Tuning a minibinder against a LytTR family regulator

The target, a LytTR family transcriptional regulator from an Oscillospiraceae bacterium (possibly one domain of it): MDSVVCHEIIKEEVKTKLIEFMEQNNIKYNLFECCGCEKFCISLCNEDNTCEKYCCNSAMIVQTCSKDICKVYPHEILYIAIENRKSVLYLTHGRVETNHRFEHWKDILDLKTFAQPHHSFIVNLNYVDEITREFVKVKYGNQEHSVYTSSRKIGAFKKAFLKLCEQ

The starting minibinder, 86 residues long: SEILRRIRKLISDEEAFEEAKRIVEEMESGNFDENEMIDRIFELGSEVVRKLREEGKDSVETIANVLEAILLLLEFADEMHKLKNQ

Computed backbone of the complex, before any changes:
Amino acid sequence: MDSVVCHEIIKEEVKTKLIEFMEQNNIKYNLFECCGCEKFCISLCNEDNTCEKYCCNSAMIVQTCSKDICKVYPHEILYIAIENRKSVLYLTHGRVETNHRFEHWKDILDLKTFAQPHHSFIVNLNYVDEITREFVKVKYGNQEHSVYTSSRKIGAFKKAFLKLCEQ
Amino acid sequence: SEILRRIRKLISDEEAFEEAKRIVEEMESGNFDENEMIDRIFELGSEVVRKLREEGKDSVETIANVLEAILLLLEFADEMHKLKNQ
């Protein structure tokens, strides 16, 4: 993955010259800003994915178990579960079995919005509807999911949920 | 210098690297015009892209490396300009 270059926002006049450079040299590009880190990013791919997993709101490139490649945005994730030693994403628009290890998601997702109620689940706090001793209910549209809690993790999970709600 | 070590990884062309080195050394001297340096940086980038295309080596990856080298040099120019004006 080498088609996206991200840098601090630079002077407008230099940015203009950079755009001129790319156009004069027939370099195909898209510009976008990462809303979370105040960097601008340049994508050099045409129809391929353009996002790096380092930007908190950028699309992630996900390889499925069937070896397809898809784009996934963090806001599309309801929760992530370990199933048969693989990570399964439950998205707003479907379910995706991935080749990525569960720890991968803990390394790249924003811990202000994602938390674990149980060692086998990572939940997007923005979709939590109810927390009980035994489960966390996650809702989106017509979708309703329940995931298990554990005594070791539920305390920190509740704190993260309440902290997010106080914003 | 650290910036030249990083640029060496991004630009393989010897002639282009020597020009990058001259640009960095001139900026380090403290007696340079920022706009002139910016123009030279983009001219360097255009020459590297042209050479890559003539050799059929202009992959997305190699073009991204050129872009990254340009951005490093622009960042360095800004840093050196600020130090000069302190």

The site combines a helical stretch of the target, bearing Val14, Lys17, Leu18, Phe21, Met22 and Asn25, with strands bearing Val5, His7, Phe40, Ile42 and Leu44, plus neighboring loops. The binder covers this surface with helices 3 and 4.

All structures here, and all verdicts on whether a mutation helps, harms or leaves binding alone, come from computation rather than measurement. Each round mutates the best design so far, called the parent, and is compared with it.

1. R53G with L71F ranks about level with the parent, which stays. In binder helix 3, glycine gives up the hydrogen bonds from Arg53 to the backbone of target Asn25 and Asn26. In helix 4, Phe71 keeps leucine's contact with target His7 and also reaches Val5, Leu18, Phe40 and Ile42. A loss and a gain may cancel, or both may matter little.

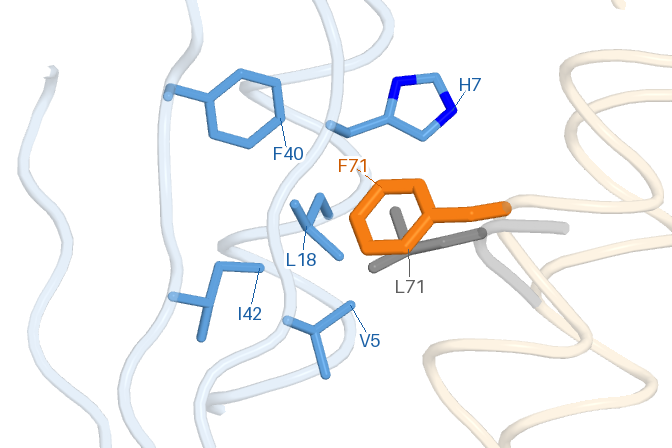
L71F beside target Val5, His7, Leu18, Phe40 and Ile42, with the old side chain gray, the new one orange and target residues blue. The close-ups each come from a single predicted structure, whose polar contacts are dashed; the text follows the consensus of the predictions, so the two can differ.

2. R53W with I70F ranks lower. The binder loses the same backbone hydrogen bonds, and Phe70 in helix 4 fails to keep the contact that isoleucine makes with target Phe21. A larger hydrophobic side chain does not automatically cover more of the target.

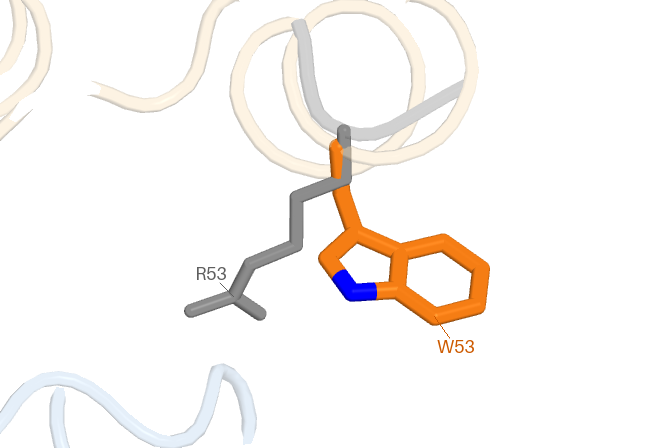
R53W, with the old binder laid onto the new pose and no target residue near enough to draw.

3. V60N with A77L is superior by the score and becomes the parent. Both lie in binder helix 4. Asn60 rests against target Ser3 and Leu44, as valine does, and binder position 77 has no lasting target contact before or after. The contacts leave this gain unexplained.

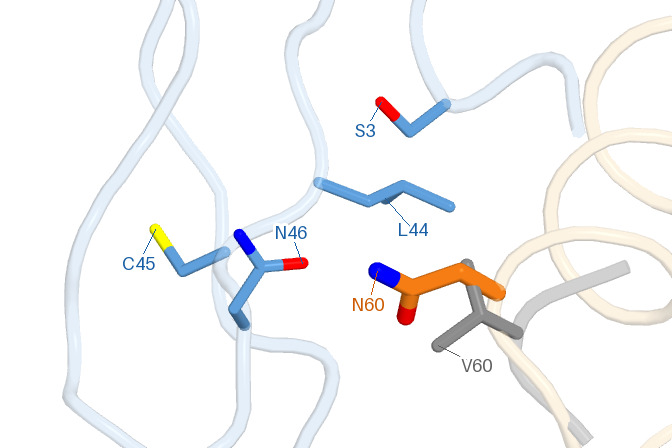
V60N with target Ser3, Leu44, Cys45 and Asn46.

4. With V49T and L71N, the design ranks lower. Binder Thr49, in helix 3, preserves valine's contact with target Asn25. Binder Asn71 stays against target His7 and adds a hydrogen bond to it, while binder Leu67 loses target Met22. The new bond may be poor compensation for putting polar groups where hydrophobic ones sit.

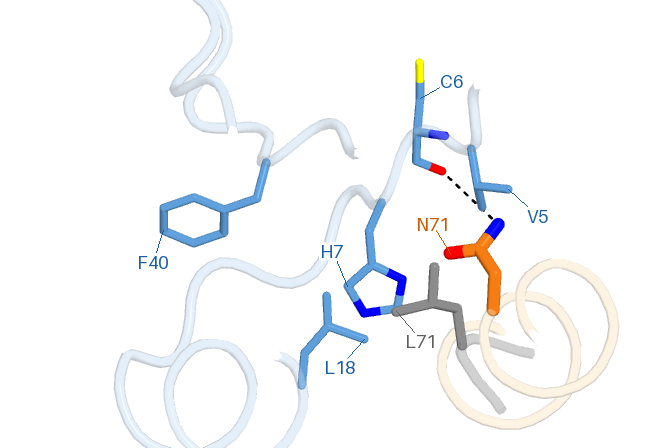
L71N with target Val5, His7, Leu18 and Phe40.

5. L67G with E68D ranks far lower. In binder helix 4, Leu67 lies against target Phe21 and Met22, which glycine only grazes. Binder Asp68 trades a faint contact with target Val5 for a hydrogen bond to Ser3 and packing against Leu44. The pose shifts, and several hydrogen bonds to target Asn25 and Asn26 disappear. Glycine plausibly leaves a cavity and loosens the helix, though the two mutations are not separated.

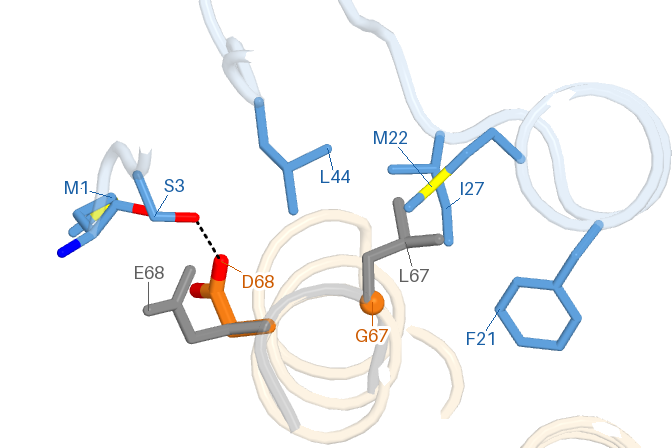
L67G and E68D with target Ser3, Phe21, Met22, Ile27 and Leu44, the old binder laid onto the new pose.

6. The pair N60S and A64N is inferior by the score. Binder Ser60 loses target Ser3 and only brushes Leu44. One helical turn along, binder Asn64 meets target Leu44 more fully than alanine does, but binder Leu67 loses target Phe21. Serine may be too short to fill its place.

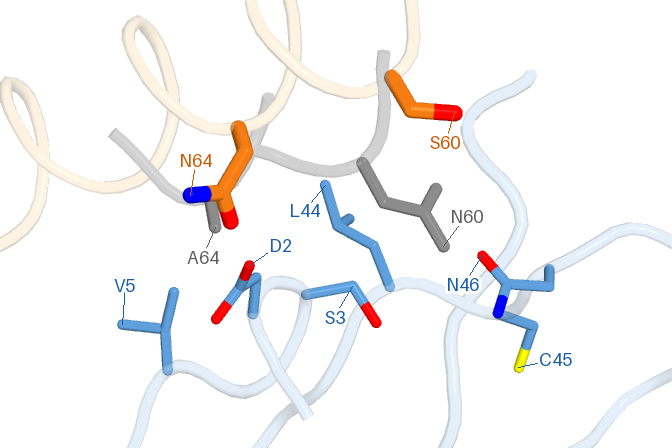
N60S and A64N with target Asp2, Ser3, Val5 and Leu44.

7. E19L with E68I ranks higher, and both are carried forward. Binder position 19, in helix 2, makes no stable target contact in either form. At binder position 68, glutamate's glancing touch on target Val5 becomes real packing with isoleucine. That hydrophobic match is a likely contributor, although an effect of Leu19 within the binder cannot be excluded.

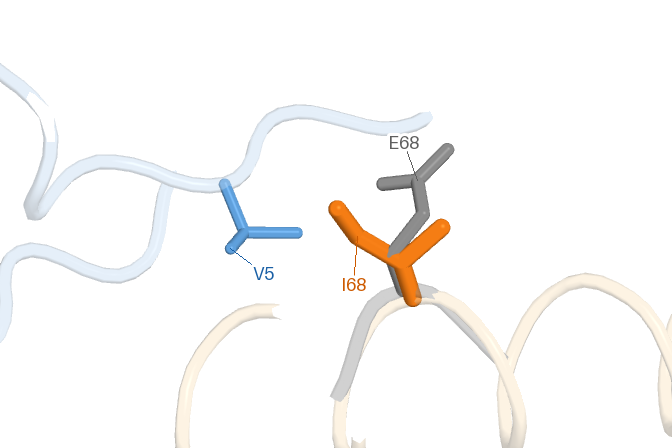
E68I with target Val5.

8. I38L with D39P, both in binder helix 3, ranks lower. Leu38 sits more firmly against target Lys17 than isoleucine does, but proline removes the salt bridge from binder Asp39 to that lysine. Proline also lacks the backbone NH used in helical hydrogen bonding, so lost charge pairing and helix strain are both reasonable suspects.

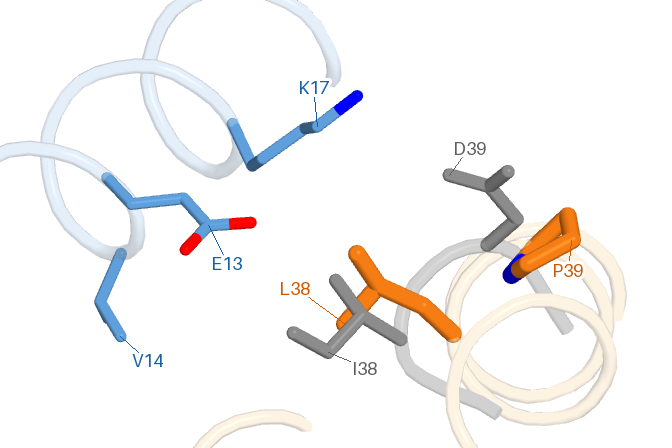
I38L and D39P with target Glu13, Val14 and Lys17.

9. F42W plus N60I proves far inferior by the score. In binder helix 3, Trp42 covers target Lys17, Leu18 and Phe21, as phenylalanine does. Binder Asn60, which in this parent also hydrogen-bonds to the backbone of target Cys45, gives way to an isoleucine that cannot, and that lies against target Leu44, Asn46 and Lys53. The salt bridge to target Lys17 and a contact with Val14 go, though a bridge to Lys11 forms. Tryptophan's bulk, the missing hydrogen bond or both could be responsible.

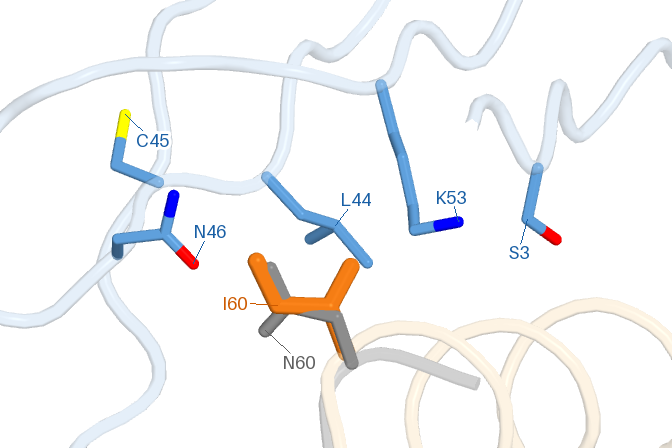
N60I with target Ser3, Leu44, Cys45, Asn46 and Lys53.

10. I68R with E75D ranks higher and gives the new parent. Binder Arg68 retains the packing on target Val5 and adds a hydrogen bond to the backbone of Val4, since arginine offers both a nonpolar stem and a polar tip. Further along helix 4, Asp75 packs against and hydrogen-bonds to target His7, which glutamate hardly reaches. Either addition could account for the gain.

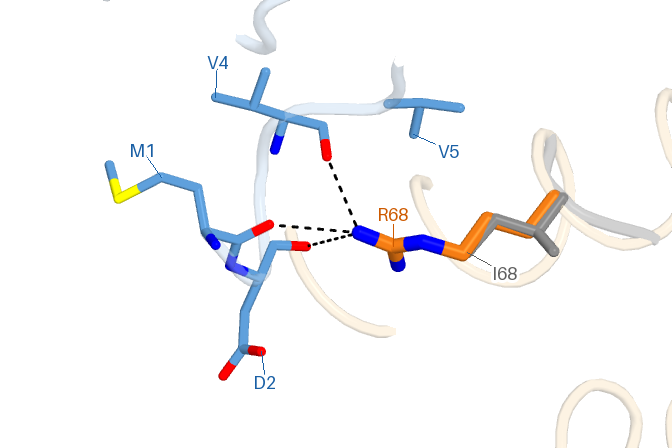
I68R with target Met1, Asp2, Val4 and Val5.

11. After E34R and L67F, the design ranks far lower. Binder Arg34, in helix 3, drops glutamate's marginal contact with target Lys11 and now shares that lysine's charge. Binder Phe67 keeps target Met22 and Ile42 but exchanges Val5 and Phe21 for Leu18 and Leu44, and the hydrogen bond to target Cys45 is lost. The ring may fit poorly in the space that leucine fills.

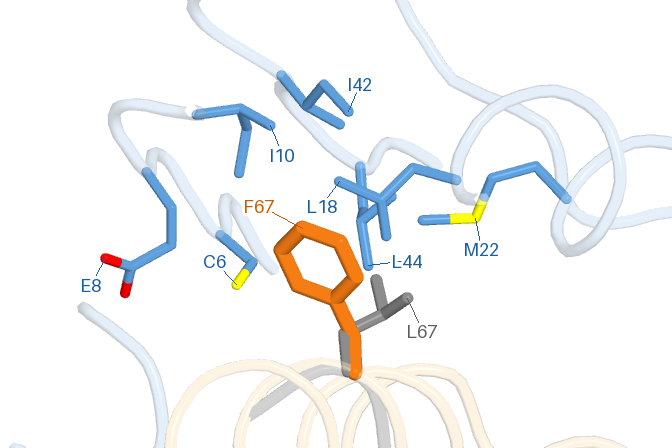
L67F with target Leu18, Met22, Ile42 and Leu44, the old binder laid onto the new pose.

12. S46L with L67Q is far inferior by the score. No reliable placement of the binder emerges, so the new contacts cannot be read. In the parent, Ser46 in helix 3 hydrogen-bonds to target Asn25, and Leu67 nestles among target Val5, Phe21, Met22 and Ile42. Reversing the polarity of both binder positions presumably mismatches both surroundings.

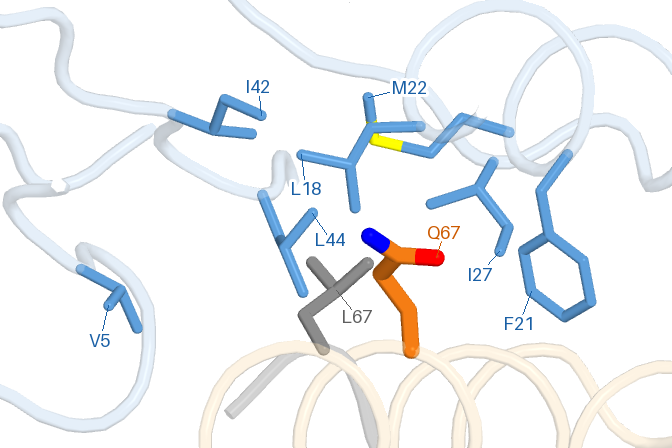
L67Q with target Val5, Phe21, Met22 and Ile42.

13. S46N with L71T ranks far lower. Binder Asn46 still hydrogen-bonds to target Asn25 and adds contact with Phe21, while binder Thr71 still touches target His7. Binder Arg53 loses its bond to target Asn26. These modest changes hardly explain so large a drop, although threonine is less hydrophobic than leucine and less suited to a helix.

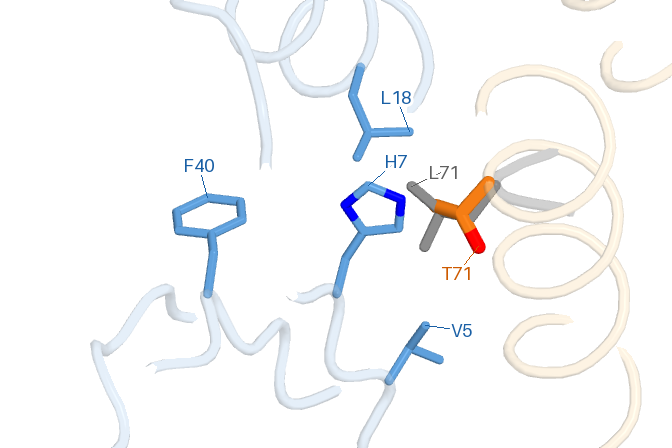
L71T with target Val5, His7, Leu18 and Phe40.

14. Combining G45R and E61Q gives a design far inferior by the score. Binder Gln61, in helix 4, removes a negative charge near target Asp2, but also the contact with it. In helix 3, Arg45 presses on target Phe21, which glycine only skims, and the binder adopts a different pose. The original arrangement may have no room for a long side chain there.

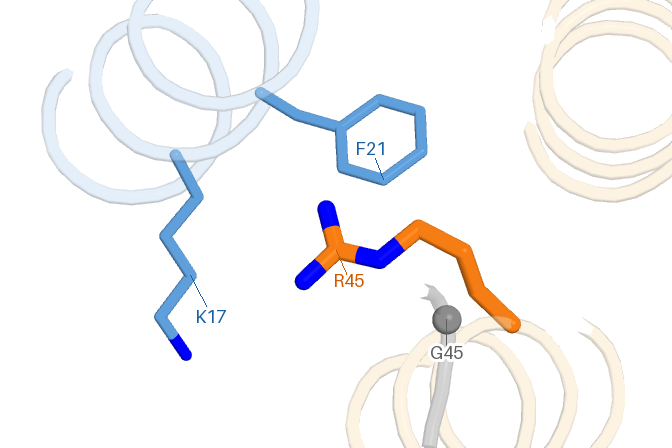
G45R with target Lys17 and Phe21.

15. N31D with R53Q leaves the ranking about unchanged, and the parent is kept. Binder position 31, in a loop, has no regular target contact either way. Binder Gln53 keeps the backbone hydrogen bond to target Asn25 but not that to Asn26, suggesting that the second bond is dispensable.

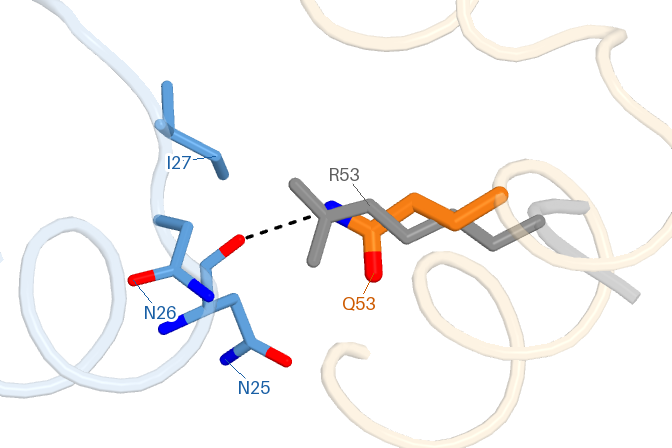
R53Q with target Asn25, Asn26 and Ile27.

The best design is the one from round 10, carrying E19L, V60N, E68R, E75D and A77L relative to the start. It ranks far higher than the starting binder, and its interface is predicted with confidence.

Its sequence: SEILRRIRKLISDEEAFELAKRIVEEMESGNFDENEMIDRIFELGSEVVRKLREEGKDSNETIANVLRAILLLLDFLDEMHKLKNQ

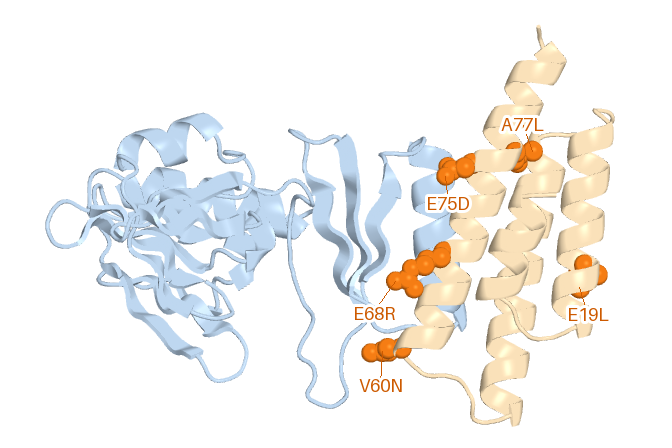
The final complex, with the target pale blue, the binder pale orange and side chains that differ from the start as orange spheres.

What does this target want? Mutations come in pairs here, so lessons about single positions are inferences. The predictions favor a hydrophobic center, with binder Phe42 against target Lys17, Leu18 and Phe21, and binder Leu67 spanning the target's helix and strands, supported by binder Ile63, Ile70, Leu71 and Leu74. Binder position 71 appears to need a sizable nonpolar side chain, either leucine or phenylalanine.

Around that center, they favor polar partners: binder Asp39 for target Lys17, binder Ser46 for target Asn25, binder Asp75 for target His7, and binder Asn60 and Arg68 for the target backbone at Cys45 and Val4. Binder position 53 seems more forgiving. Within the binder, the predictions argue against replacing Leu67, adding bulk at positions 42, 45, 46 or 70, making position 71 small and polar, or putting proline in place of Asp39.